# Side-chain swaps at the interface of a 64-residue minibinder and a bacterial phosphoesterase

The target is a phosphoesterase from *Thermanaerosceptrum fracticalcis*.

Target sequence: MRCEVKFGIFGDTHGSIKELGDQGKIFNEVQFLVHTGDHWQDGLLIEKNWGIPVLAVKGNCDSGPAPSEFVFDIYDTRFFVTHGNNYGVKAGLHRLFYRASEVGAHYCIFGHTHIPYCEKINDIVFLNPGSWTWSRSERRYAGILLSLEENSWQCRFVHY

Starting binder, the first working design: MHILKLKIKDGEVVLEAAFDGPEEEIKKAMKSMARSFLKVVKRLYKDNPEFFEQVEATLKKLNQ

Predicted starting complex, target first:
């Protein structure tokens, strides 16, 4: 029997950690978080402050000891995580698609563009949470919530 | 480039992560990533005692 699984996706936080504390209620509803890079250490601060495990990748603005990309499985679903800068995602998704296909991903989670994205290309769902940073025109923070409910993955954008 | 690979319960749970950089920093980063992933697995599969025991044993090794 498959357990319910719920995790959050966010990234491009760029050191904007203060408002993450205000969102602590939602982080208590997930079992873990994925950080798509560009200030991956913000994920470490969330884990320290809220006790939620965070899996993070390095982005193009990052240094330090985080992976450049990773794959993980939950049951029969494979997730590929990269910041996307090495695959030219600002110019299109064809290189990223090729890499995600190579690793057998069902979901490809990326960042870099700061643009929320959720589309299925062939048999792969591509997800970008957008930017978690405060913008001049908005006081919203974007993320994605992924839930395994009754053997089906549900994907929703989350705004705060 | 170095690759961290974790397979738990005969490959039912897999993590594969690629690292670039100096070997000493990579070794620490691989341990840190493995610890975080094992905490995820513990939360997801806490009602499976065999699985939980394998995760705890692996975590104990990493902390040595």
């Amino acid at each position: 029997m498959r357990c319910e699984v719920k995790f959050g996706i966010f990234g491009d936080t760029h050191g904007s950690i203060k408002e993450l504390g205000d969102q602590g209620k939602i982080f208590n509803e997930v079992q873990f978080l994925v950080h798509t890079g560009d200030h991956w250490q913000d994920g470490l601060l969330i884990e320290k402050n809220w006790g939620i495990p965070v899996l993070a990748v390095k982005g193009n603005c990052d240094s330090g000891p985080a992976p450049s990309e990773f794959v993980f499985d939950i049951y029969d679903t494979r997730f590929f995580v990269t910041h996307g800068n090495n695959y030219g995602v600002k110019a299109g998704l064809h290189r990223l698609f090729y890499r995600a296909s190579e690793v057998g991903a069902h979901y490809c989670i990326f960042g870099h563009t700061h643009i929320p994205y959720c589309e299925k290309i062939n048999d792969i769902v591509f997800l970008n949470p957008g930017s978690w940073t405060w913008s001049r025109s908005e006081r919203r923070y974007a993320g994605i919530l992924l839930s395994l409910e009754e053997n089906s993955w549900q994907c929703r954008f989350v705004h705060y | 480039m170095h690759i961290l690979k974790l397979k738990i319960k005969d490959g039912e749970v897999v993590l594969e992560a690629a690292f670039d950089g100096p070997e000493e920093e990579i070794k620490k980063a691989m341990k840190s990533m493995a610890r975080s992933f094992l905490k995820v697995v513990k939360r997801l599969y806490k009602d499976n005692p065999e699985f939980f025991e394998q995760v705890e044993a692996t975590l104990k090794k990493l902390n040595q």

Every structure and every effect on binding described here is computed by a structure prediction model, not measured.

## The helix and strand over Leu55, Phe70 and Gln31

Round 1 makes two swaps on the binder's helix, Ala29→Met and Phe37→Leu. The pair is strongly disfavored by the calculation, and the working design stays as it is, as it does after any round that is not favored. Met29 still packs against the target's Pro65, as Ala29 did, but Leu37 only grazes Leu55, where Phe37 packed firmly. Leucine probably covers Leu55 less well because it lacks the aromatic ring, though the round cannot separate the two swaps.

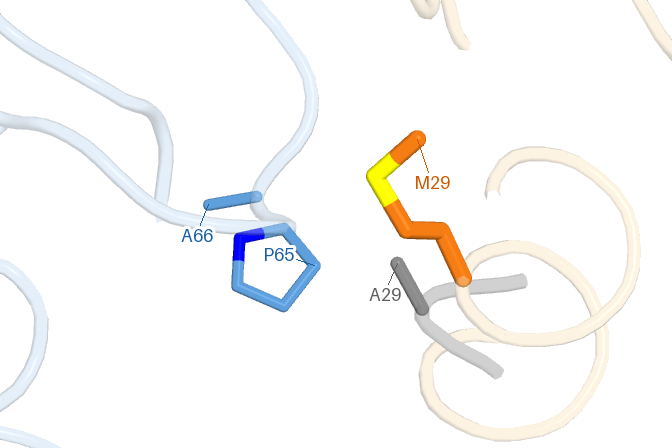
Ala29→Met beside the target's Pro65 and Ala66, with the old side chain in gray, the new one in orange and target residues in blue. In every panel, a dashed line is a polar contact in that particular model; the description keeps to bonds found in a majority of the models.

Round 2 pairs Ala17→Ser, on the binder's second strand, with Tyr45→Glu, near the end of the helix. It is disfavored by the calculation. Ala17 packs on the target's Phe70, while Ser17 makes only faint contacts with Pro67, Glu69 and Phe70. Tyr45 packs on Tyr75, and Glu45 touches nothing steadily. Serine's polarity may suit Phe70 poorly, but either swap could carry the cost.

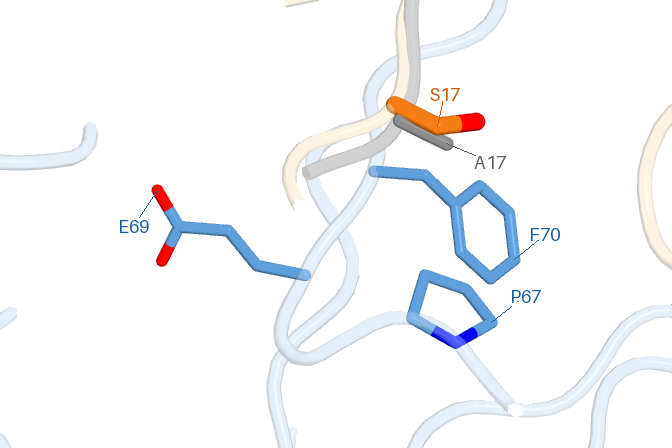
Ala17→Ser beside the target's Pro67, Glu69 and Phe70.

Round 3 combines Val14→Lys on the strand with Met33→Ile and Leu44→His on the helix. The calculation disfavors this trio. Lys14 keeps its backbone pairing with the target's Asp73 and adds a salt bridge to it, though it also sits near the like-charged Arg78. Ile33 keeps all of Met33's contacts, with Leu55, Pro67 and Phe70. His44 holds Val5 and Gln31 but loses Phe32 and Ile74, perhaps because histidine is too polar for this greasy surface.

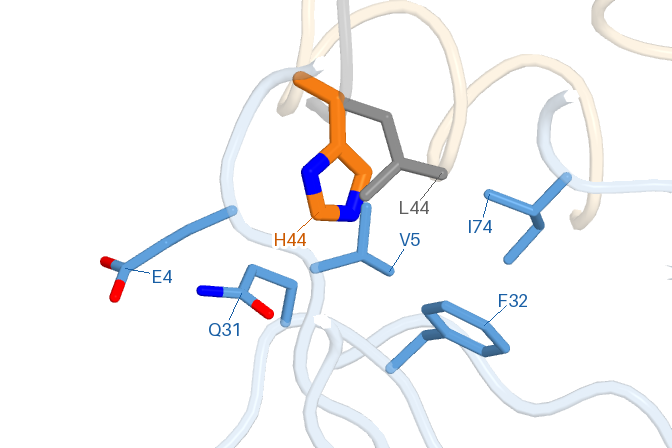
Leu44→His beside the target's Glu4, Val5, Gln31, Phe32 and Ile74.

Round 4 tries Phe19→Ile, at the end of the strand, and Arg43→Asp, on the helix. Again the result is disfavored. Arg43 hydrogen-bonds to the backbone of the target's Gln31 and Gly51 and packs on Gln31, Ile52 and Pro53; Asp43 merely brushes Gln31. Ile19 keeps Pro67 but loses Ala66. Aspartate is likely too short to cover the surface that arginine spans.

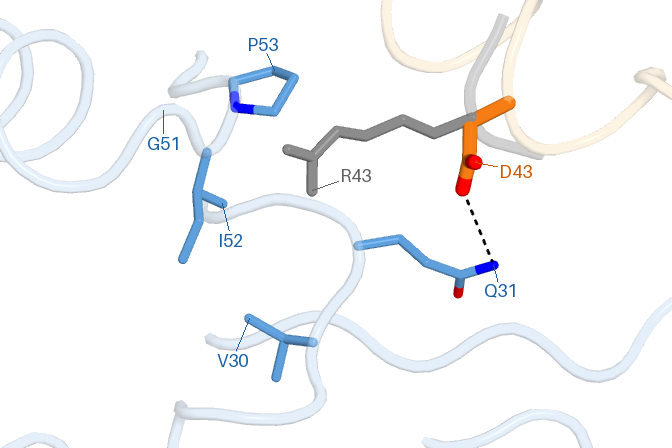
Arg43→Asp beside the target's Val30, Gln31, Gly51, Ile52 and Pro53.

Round 5 brings Leu15→Lys and Glu16→Asn on the strand, with Phe37→Trp on the helix. The calculation disfavors the set strongly. Leu15 packs on the target's Phe70, a contact Lys15 gives up. Asn16 keeps the backbone pairing with Val71 and packs on it too, while Trp37 holds Leu55 and adds Phe72. A plausible culprit is the charge placed against Phe70, but the round does not isolate it.

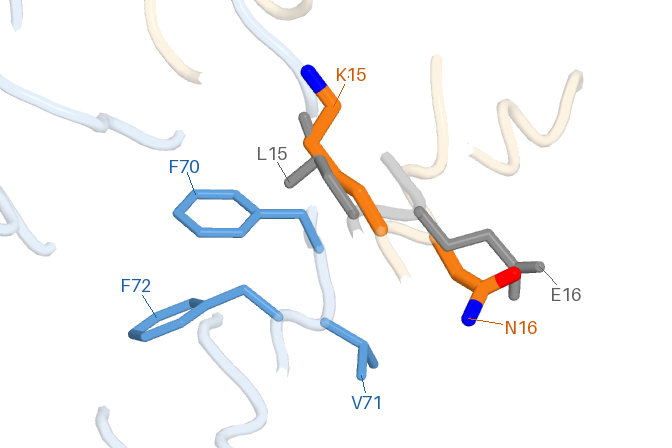
Leu15→Lys and Glu16→Asn beside the target's Phe70, Val71 and Phe72.

## The Asp73 edge and the Val5 surface

Round 6 swaps Val14→Ser on the strand and Leu44→Val on the helix. Together they are favored by the calculation, and both carry forward into the working design. Ser14 keeps the backbone pairing with the target's Asp73 and adds a side-chain hydrogen bond to it. Val44 retains Val5 and Phe32 while dropping Gln31 and Ile74, and Tyr45 gains a bond to the backbone of Tyr75. A small hydroxyl probably suits Asp73 better than valine's greasy side chain.

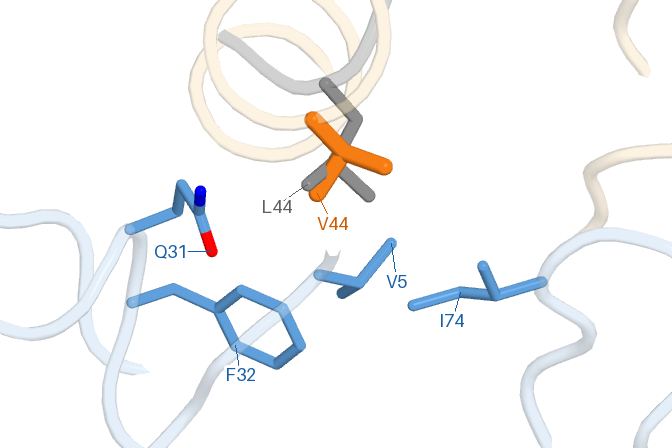
Leu44→Val beside the target's Val5, Gln31, Phe32 and Ile74.

Round 7 applies Ile8→Ser on the first strand, and Leu15→Glu and Phe19→Glu on the second. This is strongly disfavored, and the model no longer places the binder with confidence, so new contacts cannot be read. Before the swaps, Leu15 packs on the target's Phe70 and Phe19 on Pro65, Ala66 and Pro67, while Ile8 has no steady contact. Putting two acids where hydrophobic side chains sat is the likely problem.

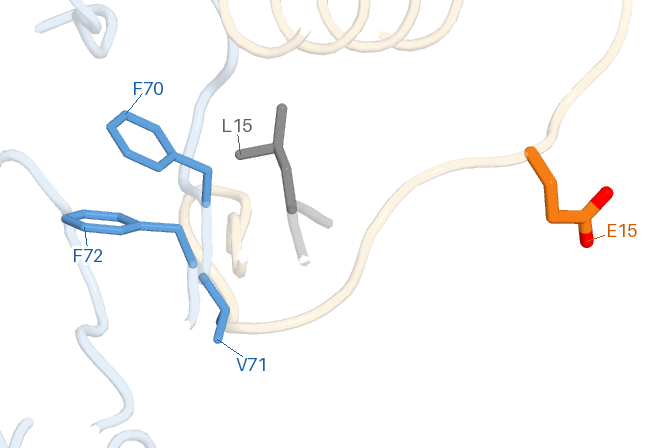
Leu15→Glu, with the variant laid onto the earlier design's pose, beside the target's Phe70, Val71 and Phe72.

Round 8 tests two helix swaps, Glu25→Gln and Arg43→Lys. The calculation neither favors nor disfavors them. Gln25 stays on the target's Pro65. Lys43 still packs on Gln31 and Pro53; the side-chain bond to Gly51's backbone goes, and a bond from residue 43's own backbone to Gln31 appears. Lysine's similar length and charge may explain the even result.

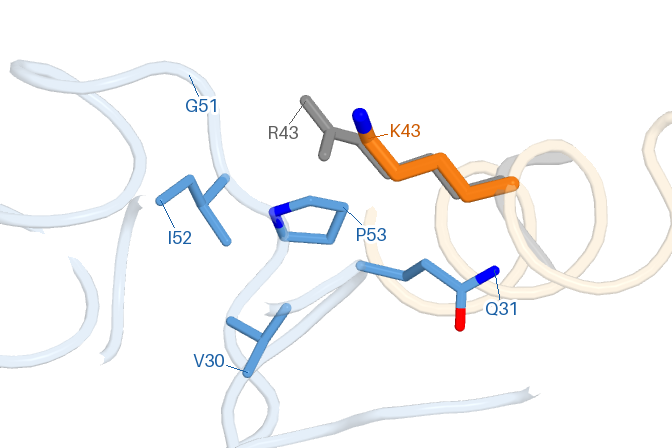
Arg43→Lys beside the target's Val30, Gln31, Gly51, Ile52 and Pro53.

Round 9 joins Ser14→Asn and Glu16→Met on the strand to Ser36→Met on the helix. The outcome is level, neither favored nor disfavored. Asn14 keeps both hydrogen bonds to the target's Asp73 and packs on it, and Met16 keeps the backbone pairing with Val71. Met36 trades Ser36's hydrogen bond to Glu47 for packing on Glu47, Pro53, Val54 and Leu55. The added hydrophobic contact may simply offset the lost bond.

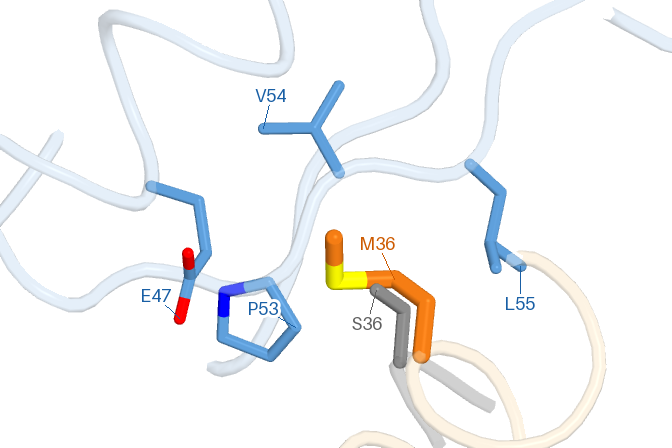
Ser36→Met beside the target's Glu47, Pro53, Val54 and Leu55.

## The Phe70 strand and the Pro65 loop

Round 10 returns to two helix positions with Ala29→Leu and Phe37→Arg. Strongly disfavored is the verdict. Leu29 packs on the target's Pro65 and also on Ala66. Arg37 abandons Leu55, packing instead on Phe72 and bonding to the backbone of Asp73. A charged side chain is probably a poor stand-in for phenylalanine here, though Leu29 may share the cost.

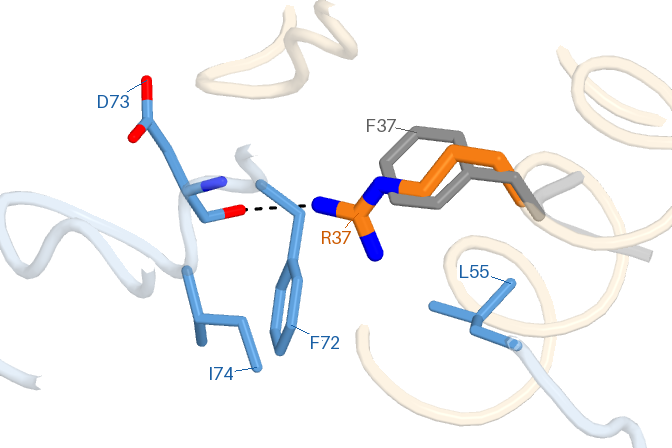
Phe37→Arg beside the target's Leu55, Phe72, Asp73 and Ile74.

Round 11 places Glu12→Gln and Phe19→His on the strand. The calculation disfavors them. Gln12 gains a backbone pairing with the target's Tyr75, which Glu12 only grazes. His19 bonds to the backbone of Ala66 but gives up Phe19's packing on Pro65, Ala66 and Pro67. Histidine's greater polarity may make it a weaker cover for this loop, despite small packing gains nearby.

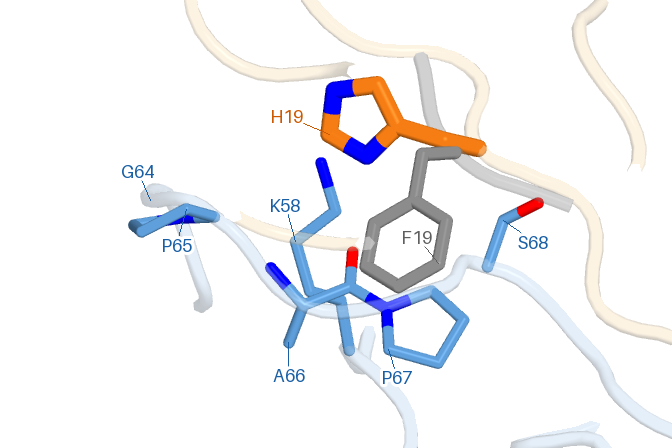
Phe19→His beside the target's Lys58, Gly64, Pro65, Ala66, Pro67 and Ser68.

Round 12 introduces Val13→Ile and Ser14→Thr on the strand and Met33→Phe on the helix. By the calculation, this is no real change. Ile13 grazes the target's Asp73 just as Val13 did, and Thr14 preserves both hydrogen bonds to Asp73. Phe33 keeps Pro67 and Phe70 and adds Leu55. The swaps are conservative in polarity, which fits an even result.

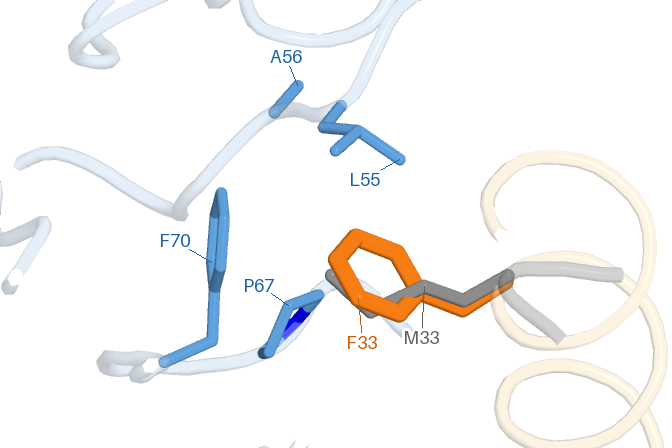
Met33→Phe beside the target's Leu55, Ala56, Pro67 and Phe70.

Round 13 changes Glu12→Asp, Ser14→Tyr and Glu25→Arg. It too is neither favored nor disfavored. Tyr14 loses the side-chain bond to the target's Asp73 but keeps the backbone pairing, and packs on Asp73 and Arg78. Asp12 grazes only Tyr75, and Arg25 loosens its hold on Pro65. Tyrosine's larger surface may compensate for the lost bond.

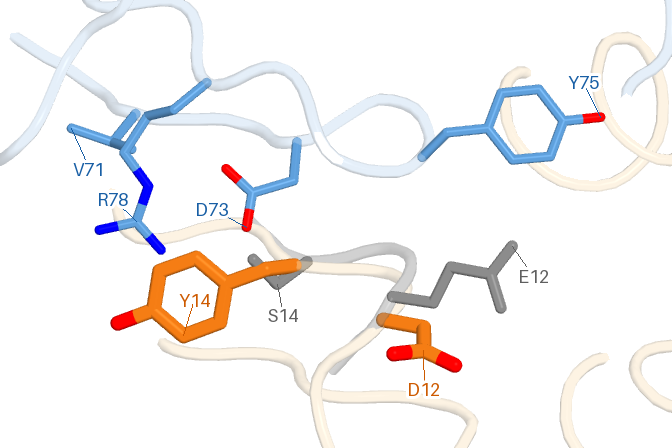
Ser14→Tyr and Glu12→Asp beside the target's Val71, Asp73, Tyr75 and Arg78.

Round 14 sets Glu12→Gln and Leu15→Gln on the strand alongside Phe37→Tyr on the helix. The calculation strongly disfavors the combination. Neither Gln12 nor Gln15 has a steady contact, so Leu15's packing on the target's Phe70 is gone. Tyr37 only skims Leu55, Phe72 and Asp73, and Ser36 loses its bond to Glu47. Glutamine's polarity is a likely handicap opposite Phe70, although the swaps remain entangled.

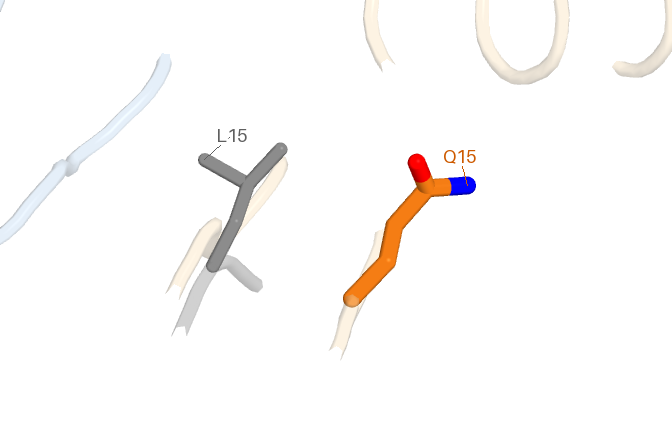
Leu15→Gln, with the old binder laid onto the new pose and no target residue close enough to be drawn.

## The Cys3–Gln31 corner and the Glu47 contact

Round 15 combines Ala18→Thr on the strand with Arg43→Phe and Val44→Ile on the helix. The calculation favors this set, and all three swaps join the working design. Thr18 keeps the backbone bonds to the target's Ser68 and Glu69. Phe43 packs on Cys3 and Gln31, while Ile44 keeps Val5 but loses Phe32. Phenylalanine's broad hydrophobic surface may help, but Tyr45 also loses its contacts with Tyr75, so the contacts explain the gain only partly.

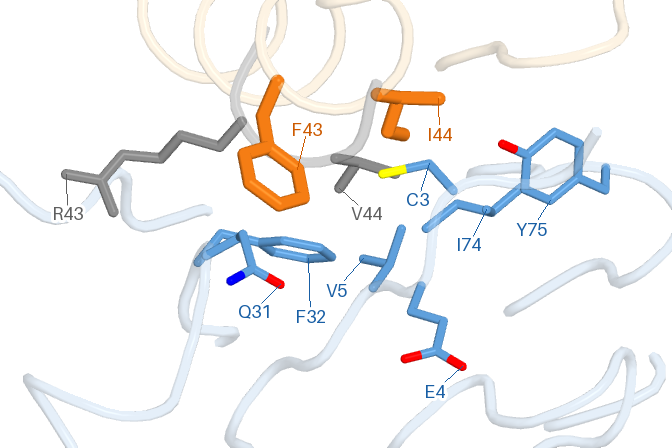
Arg43→Phe and Val44→Ile beside the target's Cys3, Glu4, Val5, Gln31, Phe32, Ile74 and Tyr75.

Round 16 swaps Glu16→Val, Ile26→Val and Phe43→Val. They are disfavored as a group. Val43 packs on the target's Gln31 and Pro53 but loses Cys3. Val16 keeps its backbone pairing with Val71, and Val26 drops a faint touch on Pro65. Elsewhere, Ser36 loses its bond to Glu47. Valine's smaller size is a reasonable, unproven explanation at position 43.

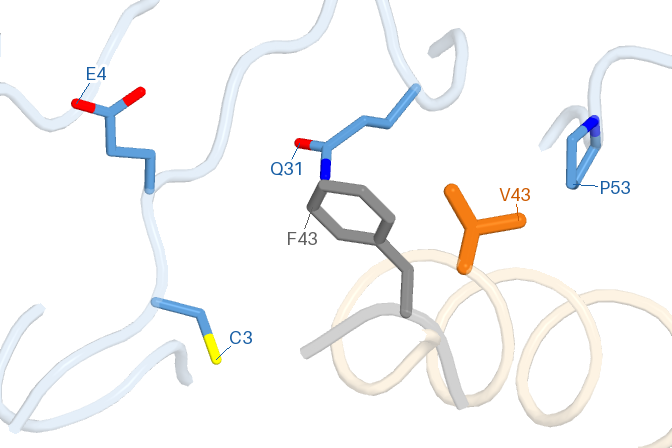
Phe43→Val beside the target's Cys3, Glu4, Gln31 and Pro53.

Round 17 pairs Glu12→Asp with Lys39→Met. The calculation disfavors the pair. Asp12 matches Glu12, with the same backbone pairing and packing on the target's Tyr75. Met39 still packs on Pro53 but loses Lys39's salt bridge with Glu47, as an uncharged side chain must. That loss is the likelier cause, though Phe37 also slips off Leu55.

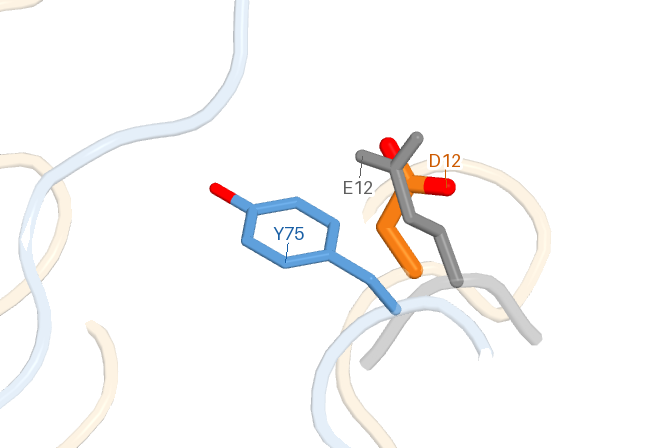
Glu12→Asp beside the target's Tyr75.

## The paired strands from Ser68 to Tyr75

Round 18 puts Val13→Arg, Ser14→Arg and Ala17→Tyr on the strand. Strong disfavor follows. Arg14 stays backbone-paired with the target's Asp73 but loses serine's side-chain bond and crowds the like-charged Arg78. Arg13 barely meets Asp73, whereas Tyr17 keeps Pro67 and Phe70. Nearby, Glu12 loses Tyr75 and Leu15 shifts from Phe70 to Phe72. Charge repulsion near Arg78 may contribute.

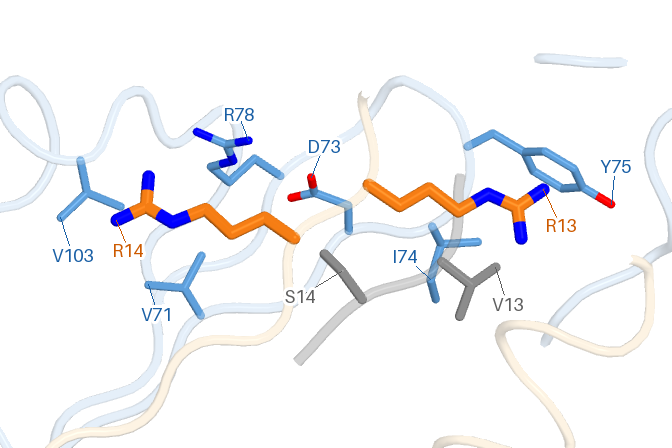
Ser14→Arg and Val13→Arg beside the target's Val71, Asp73, Ile74, Tyr75, Arg78 and Val103.

Round 19 tries Thr18→Ile on the strand, Asp20→Leu in the following loop and Val40→Leu on the helix. The calculation finds little to choose between old and new. Ile18 keeps every backbone bond to the target's Ser68 and Glu69 and packs on Glu69. Leu20 only grazes Ser68, and Leu40 keeps Phe32 but loses Pro53. Because residue 18 bonds through its backbone, its side chain may matter less.

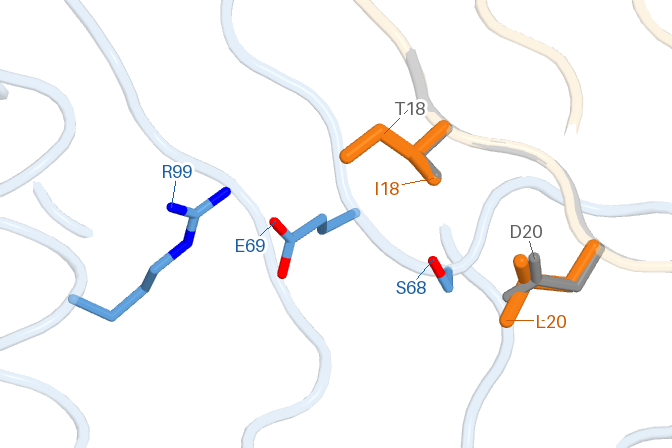
Thr18→Ile and Asp20→Leu beside the target's Ser68, Glu69 and Arg99.

## The final design

The best design overall is the one that emerges from round 15. It differs from the start by Val14→Ser, Ala18→Thr, Arg43→Phe and Leu44→Ile, and is strongly favored over it by the calculation.

Final design: MHILKLKIKDGEVSLEATFDGPEEEIKKAMKSMARSFLKVVKFIYKDNPEFFEQVEATLKKLNQ

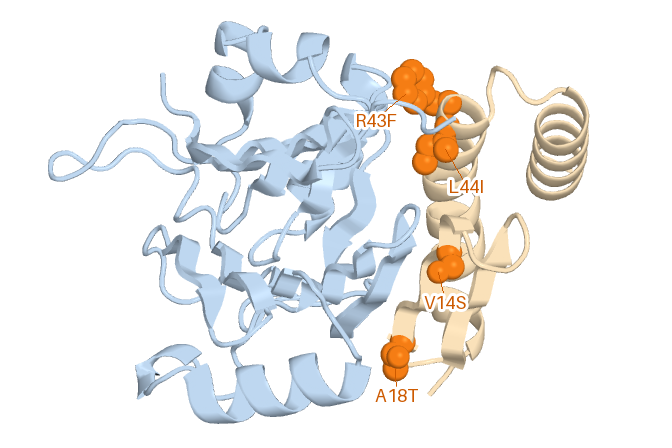
The whole final complex, with the target in pale blue, the binder in pale orange and the side chains that differ from the start as orange spheres.

## What this target wants from a binder

The predictions favor a hydrophobic core on the binder: Leu15 against the target's Phe70, Phe19 over Pro65 to Pro67, and Phe37 on Leu55. Charged or polar swaps at 15 appear only in strongly disfavored rounds, and no replacement tried at 19 or 37 escapes a disfavored one, though all came with other changes. Position 33 accepts methionine or phenylalanine.

Strand pairing with the target's Ser68 to Tyr75 runs through the backbone, leaving side chains at 16 and 18 some freedom. At 14, a small hydroxyl suits Asp73; asparagine and tyrosine are tolerated, while lysine and arginine, both near Arg78, fall in disfavored rounds.

On the helix, phenylalanine at 43 and isoleucine or valine at 44 suit the surface around Cys3, Val5 and Gln31; aspartate at 43 and histidine at 44 are best avoided. Lysine at 39 is worth keeping for Glu47.